Student: The target is uridine kinase from Microbacterium, possibly a single domain of it: MRLPSTPVTELQRALRDEVRAQFPAGRVVVAVDGDDTAAFADGLAEVFRESGVAVFRARIANFQLPRAERAGATGAARYNTATLARVLIDPFRDAAHTSATTGFQLAAFDAERDMPVGSRWVTGPASATLVIDGPDLFDDRLVRLWDWRIRLVTGESVGISQTPDAVVDVTDPAEPKQVG

The starting design is a 76-residue minibinder: SDPPVFFGSHFEGFSDEQLDEALEQMNEFQAAVEAGGDPDEVAEEVLEAFKEKVELSEEQERQFEAFLAKLKAYFR

This is the structural model for those sequences.
Amino acid sequence: MRLPSTPVTELQRALRDEVRAQFPAGRVVVAVDGDDTAAFADGLAEVFRESGVAVFRARIANFQLPRAERAGATGAARYNTATLARVLIDPFRDAAHTSATTGFQLAAFDAERDMPVGSRWVTGPASATLVIDGPDLFDDRLVRLWDWRIRLVTGESVGISQTPDAVVDVTDPAEPKQVG
Amino acid sequence: SDPPVFFGSHFEGFSDEQLDEALEQMNEFQAAVEAGGDPDEVAEEVLEAFKEKVELSEEQERQFEAFLAKLKAYFR
């Protein structure tokens, strides 16, 4: 079923088309970086589904270290990058050995309870897209995990960056504008 | 320690149907132990359920038991 045509969905479809042109098959990880990313990432995942693409949805907030283990760390240092790679990114991306039965987890941490959780292990077809969102995704600890990188900003872009593949101004969430 | 990861390619000689069922039984093990089940008892129940649903050779059974041993160690 096709989503309604709105400024948001039309921009998300344009981004999907760029990703699919660059990665027409296989396993692709798309990161949506910013402070308030969940709704945009959810919609992006839905427009990928319109194309018949198998789509998986994860949030970086569900891959954090417990507060006691963070030792006051901020930014990306609060994330459990070892677990993220081990249970999600590496098994999802294992293209040389990928089968429909290689399992991965979409979450490993409950931020409200401040504790690890065991999520159900899932599989997907050989061609699939993973959309992950949250703040600080383009930190050196994480940036190499992503195949296509979207940064959401409010206000004018502060200059050219080599990190994002797209920059979207979401000052008005109902009327997003690609500005880079 | 790190949780064990289900890589289907690490199970030699399994069909896709056997691998799908193995993954489902891994999920049943994890759910039961997180609900308070004893890992040793749950592992036995999961192995029995697996063998009822698919036919396994002795070697396939040994491979799955080895994976269950890793799961038991992680959840103890």

Where do they meet?

Tutor: The site combines a helical patch of the target, with Arg86, Val87 and Pro91, and loop stretches around Thr101 and from Gly118 to Thr123. The binder's N-terminal loop runs past Arg86 and Thr101, while its first helix faces Arg120 and Trp121. Any residue we number above 76 is the target's, and every substitution is in the binder. All structures and outcomes here are model predictions, not measurements.

Student: Each mutant is made from the best design so far, the incumbent, and compared with it. How does N27W with Q30H fare?

Tutor: Predicted affinity decreases sharply. In the first helix, Asn27 lies against the target's Arg120 and Trp121 and hydrogen bonds to the Trp121 backbone, while Gln30 bonds to Trp121 and the Ser119 backbone. Bulky rings may not reproduce that amide geometry, but the mutant has no reliable pose to show it.

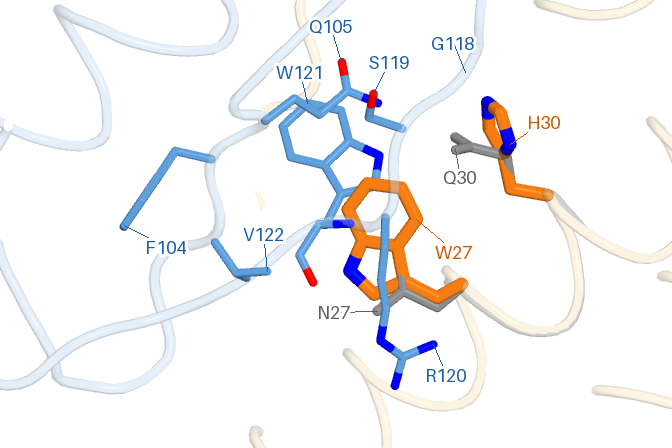
N27W and Q30H overlaid on the starting pose near target Ser119, Arg120 and Trp121, with old side chains gray, new ones orange and target residues blue. The close-ups each come from a single predicted structure, whose polar contacts are dashed; the text counts only contacts that most of the models share.

Student: What about L19Y and E24K, on the same helix?

Tutor: That mutant is far inferior by the score, and its placement is uncertain. Leu19 rests on the target's Thr101, and Glu24 forms a salt bridge with Arg120. Lysine would turn that attraction into repulsion, though the larger tyrosine could also contribute.

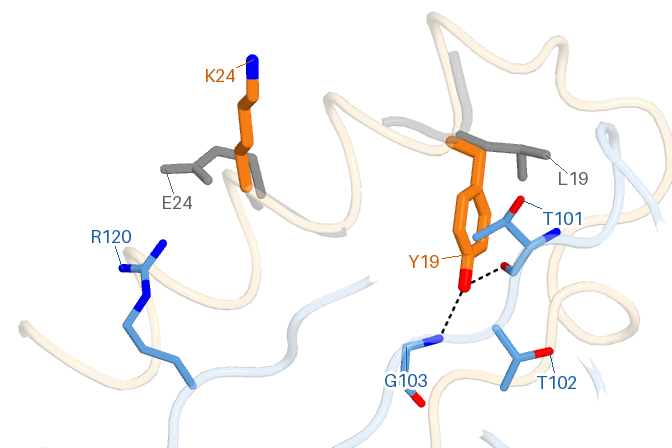
L19Y and E24K with target Thr101, Thr102 and Arg120.

Student: And V5I, G8P and Q30A together?

Tutor: They are predicted to weaken binding. Loop residue Val5 sits against the target's Arg86, Pro91 and Trp121, and Gly8 grazes Thr101 and Thr102. Proline restricts the backbone, and alanine cannot make Gln30's side-chain hydrogen bonds. Either could matter, but no trustworthy pose emerges.

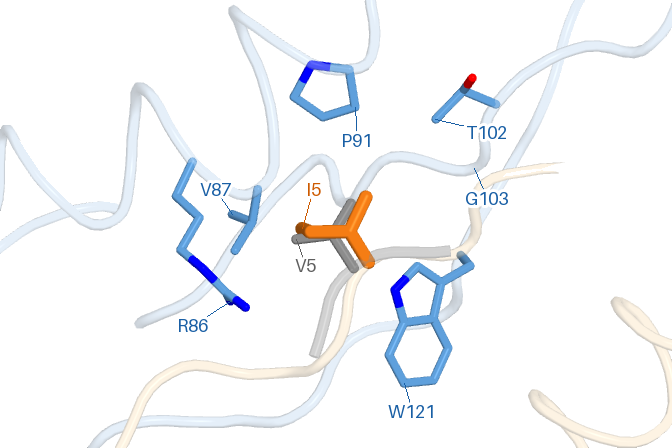
V5I among target Arg86, Val87, Pro91 and Trp121.

Student: What happens with F7A and G8S in the loop?

Tutor: Predicted affinity increases, and this mutant becomes the incumbent. Phe7 lies on the target's Pro91, Asp94 and Thr102, whereas Ala7 only brushes Thr101 and Thr102. Ser8, however, settles against Thr101 and forms a backbone-to-backbone hydrogen bond with it. Elsewhere, the binder's Phe6, Gln30 and Leu71 gain packing on Trp121, while Val5 leaves Pro91 and Trp121, and Phe6 leaves Thr101. The loop seems to reseat itself, although neither substitution can claim the credit alone.

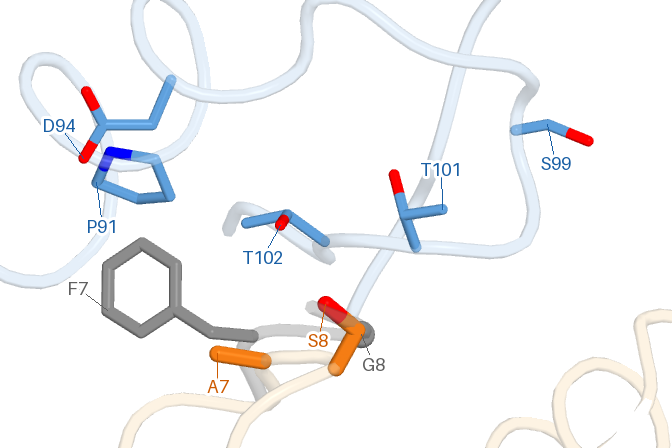
F7A and G8S beside target Pro91, Asp94, Thr101 and Thr102.

Student: With Ala7 and Ser8 carried forward, what do D20N and L23K do?

Tutor: They are predicted to diminish binding greatly, leaving no dependable pose. Asp20 has no stable contact, but Leu23 now leans on the target's Trp121. Putting a charge into that hydrophobic contact is the likelier problem.

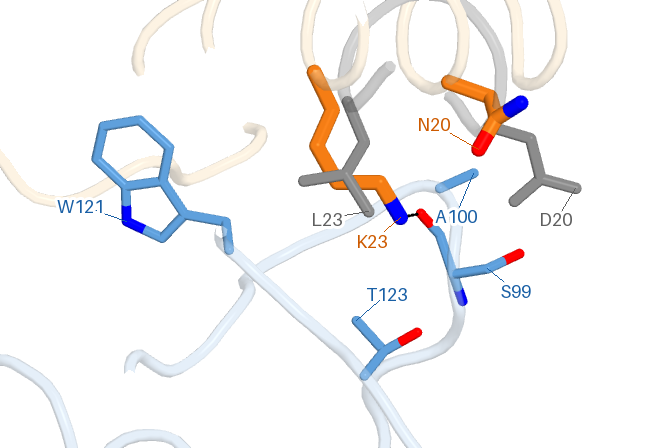
L23K and D20N near target Ala100, Trp121 and Thr123.

Student: How about P3M, H10Y and Q30E?

Tutor: Expect a much weaker binder. Pro3 touches the target's Arg86 and Val87, with a backbone hydrogen bond to Arg86, and His10 makes no lasting contact. Gln30 bonds to Gln105 and the Ser119 backbone. Glutamate has a similar shape but cannot donate a hydrogen bond, which may matter here. The new contacts are unresolved.

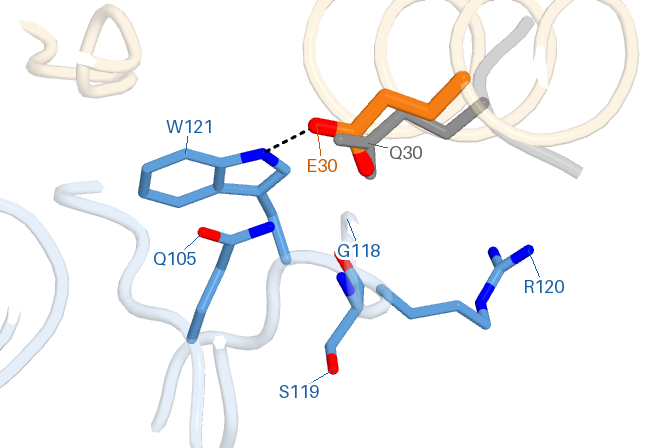
Q30E with target Gln105, Gly118, Ser119 and Trp121.

Student: Suppose we combine D2E, N27K and L71A.

Tutor: Predicted affinity decreases steeply, and the model cannot place the binder reliably. Asp2 touches the target's Arg86, and Leu71, in the third helix, touches Trp121. Alanine may fall short of that ring, while Lys27 would replace a hydrogen-bonding amide with a positive charge beside Arg120.

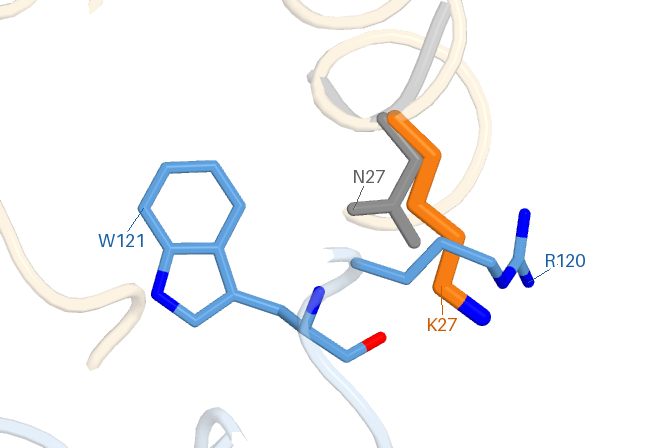
N27K overlaid on the incumbent's pose beside target Arg120 and Trp121.

Student: What do L23F and E34M give?

Tutor: A mutant far inferior by the score, with an unsettled pose. Phenylalanine might crowd the spot where Leu23 meets the target's Trp121, and methionine cannot keep Glu34's hydrogen bond to the Gly118 backbone. Added hydrophobicity does not appear to compensate.

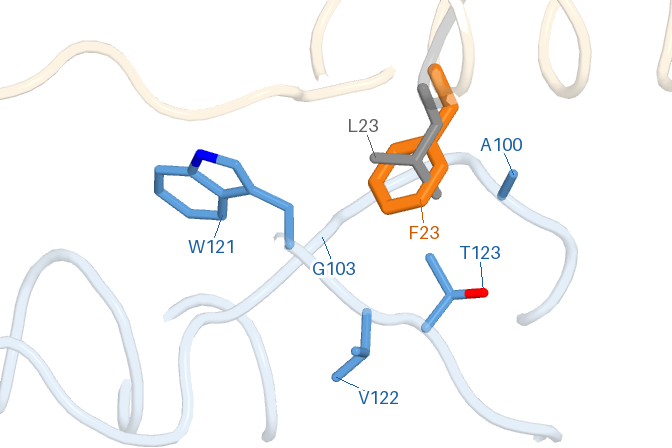
L23F near target Gly103, Trp121 and Thr123.

Student: And P4I with L19Q?

Tutor: This is expected to be a weaker binder. Pro4 lies against the target's Trp121, while Leu19 only skims Ala100. Isoleucine is still hydrophobic, but it lacks the ring that may hold the loop in shape. Without a credible pose, that remains an inference.

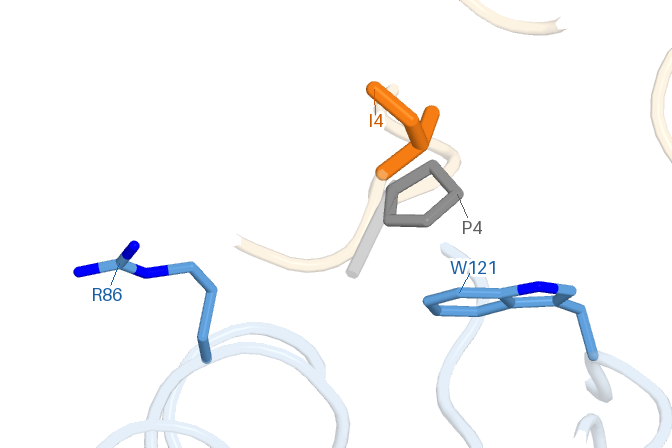
P4I with target Arg86 and Trp121.

Student: How do P4M, S8E and Q30M compare with the incumbent?

Tutor: Predicted affinity decreases, and the docking is uncertain. The mutant gives up Pro4's rigidity and Gln30's amide, and it puts a long, charged side chain where Ser8 nestles against the target's Thr101. Any of these could be responsible.

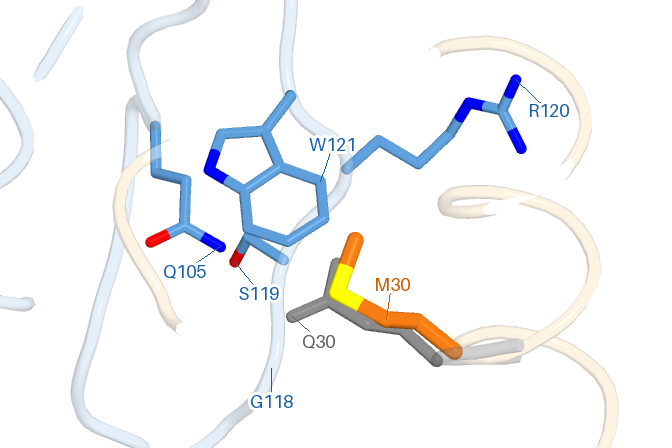
Q30M near target Gln105, Ser119 and Trp121.

Student: What about P3Q, P4L and N27D?

Tutor: Together they are predicted to weaken binding severely, and no pose is convincing. The loop loses the prolines that touch the target's Arg86, Val87 and Trp121. Aspartate matches Asn27 in size but lacks its hydrogen bond donor, so it may pair poorly with the Trp121 backbone.

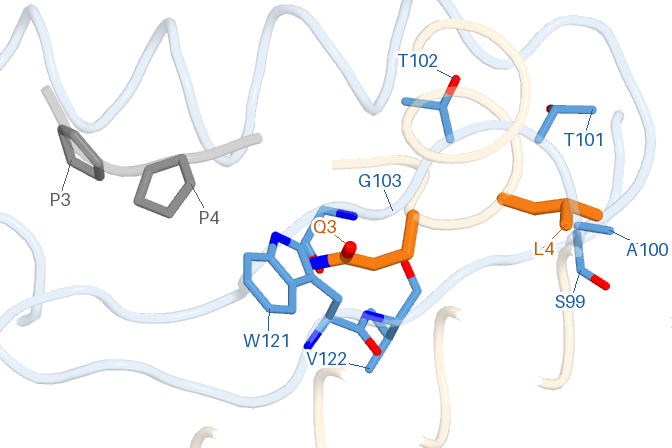
P3Q and P4L overlaid on the incumbent's pose, with target Thr101, Gly103 and Trp121.

Student: And if we make D20S and L71E?

Tutor: The mutant is inferior by the score. Position 20 has no persistent contact either way, but Glu71 loses the packing that Leu71 makes on the target's Trp121. The binder's Gln30 also loses its packing there and its bond to Ser119, and Pro3 leaves Val87. Asp2 gains a salt bridge with Arg86 and Val5 returns to Trp121, apparently without making up the difference. A charge probably suits that aromatic neighbor less well than leucine does.

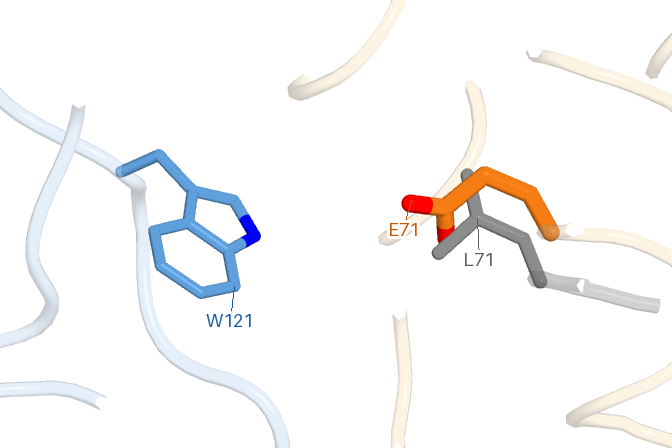
L71E and target Trp121.

Student: What does P4I do when paired with N27W?

Tutor: Predicted affinity decreases drastically, with no reliable pose. Both original residues touch the target's Trp121. P4I costs less when paired with L19Q, which points toward the loss of Asn27 and its bond to the target backbone, without proving it.

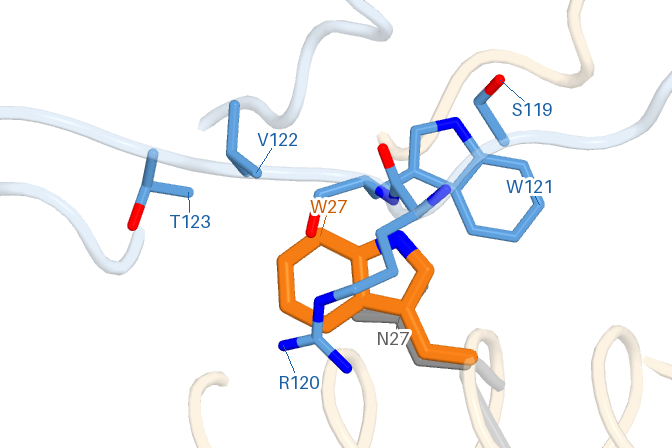
N27W overlaid on the incumbent's pose near target Arg120, Trp121 and Val122.

Student: How about L19R with N27L?

Tutor: They are predicted to diminish binding markedly. Leucine is close to Asn27 in size, but its side chain cannot hydrogen bond to the target's Trp121. Arg19 also adds bulk and charge near Ala100. The pose is too doubtful to separate these effects.

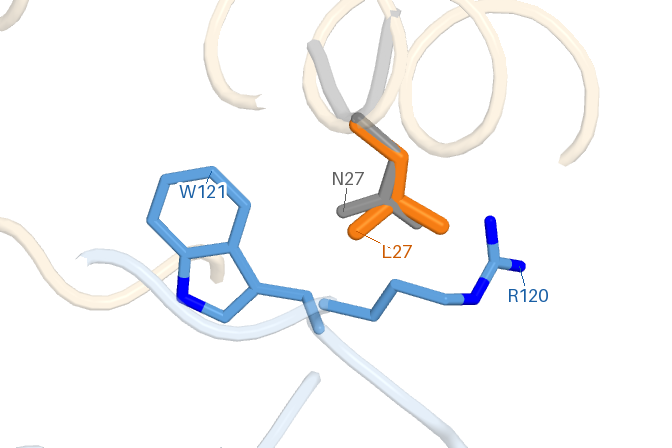
N27L overlaid on the incumbent's pose beside target Arg120 and Trp121.

Student: And P3M with H10F?

Tutor: That is expected to be a weaker binder, again without a secure pose. Methionine could still offer Pro3's backbone bond to the target's Arg86, and His10 has no regular contact to lose. The contacts do not explain this result.

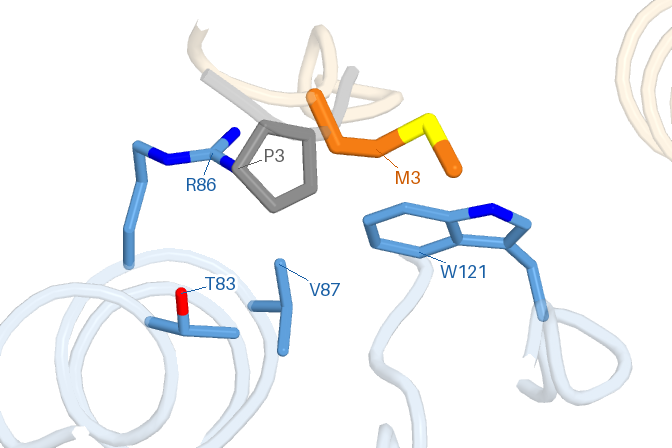
P3M with target Thr83, Arg86 and Val87.

Student: What comes of M26W and N27Q?

Tutor: By the score it is far inferior, and its position on the target is unclear. Met26 lies against the target's Trp121, where another tryptophan may be too large. Glutamine keeps Asn27's amide but extends it by one carbon, possibly overshooting the backbone partner.

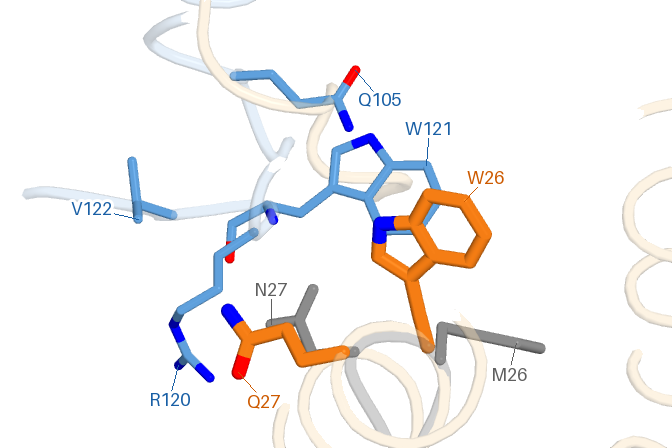
N27Q and M26W overlaid on the incumbent's pose near target Gln105, Arg120 and Trp121.

Student: What about P3M, L19A and M26H?

Tutor: They are predicted to boost binding greatly, giving a new incumbent. His26 packs against the target's Trp121, as Met26 does, and adds a hydrogen bond to it. Met3 keeps the backbone bond to Arg86 and the Val87 contact, trading packing on Arg86 for packing on Trp121. Ala19 just brushes Thr101. The binder's Val5 regains Pro91 and Trp121, and Phe6 moves back to Thr101, while Leu23 and Gln30 stop packing on Trp121.

His26's bond is a plausible contributor, but no substitution is isolated. P3M also appears in mutants that are inferior by the score, so any benefit from it seems to depend on its partners.

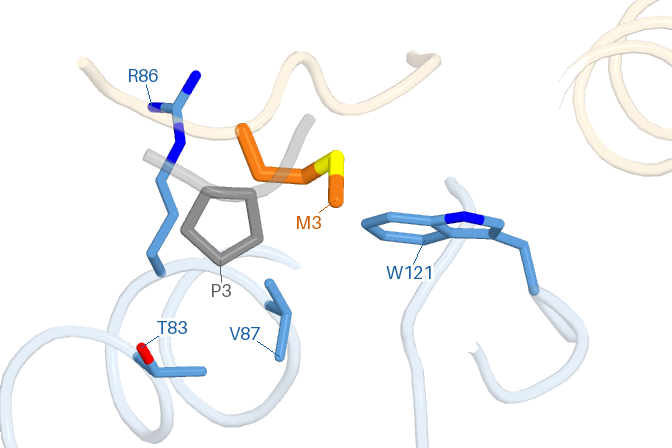
P3M beside target Arg86, Val87 and Trp121.

Student: Which design is best overall?

Tutor: That one, carrying P3M, F7A, G8S, L19A and M26H. It is expected to be a much stronger binder than the start, and its interface is predicted with confidence.

Its sequence is: SDMPVFASSHFEGFSDEQADEALEQHNEFQAAVEAGGDPDEVAEEVLEAFKEKVELSEEQERQFEAFLAKLKAYFR

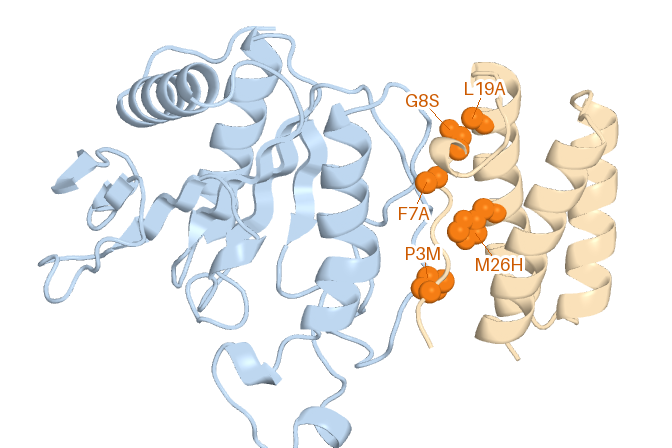
The final complex, with the target pale blue, the binder pale orange and side chains that differ from the start as orange spheres.

Student: So what does this target want from a binder?

Tutor: The predictions favor surrounding the target's Trp121 with both hydrophobic and polar side chains. Met3 and Val5 pack against it from the loop, while His26, Asn27 and Gln30 hydrogen bond to it from the helix. Gln30 also reaches the backbone of Gly118 and Ser119, and an acidic Glu24 pairs with Arg120.

In the loop, they favor small residues at positions 7 and 8, with backbone hydrogen bonds from Met3 to the target's Arg86, Phe6 to Gly103 and Ser8 to Thr101. Nearby on the helix, the best design has a small Ala19, an Asp20 that now bonds to Thr101, and a hydrophobic Leu23 against Thr101, Gly103 and Thr123.

They disfavor replacing Asn27 above all, and every mutant that changes Gln30, Pro4, Leu23 or Leu71 is also inferior by the score. Since substitutions always come in groups, those preferences are inferred. On that evidence, avoid positive charges facing the target's Arg120, and charged or oversized side chains packed against Trp121.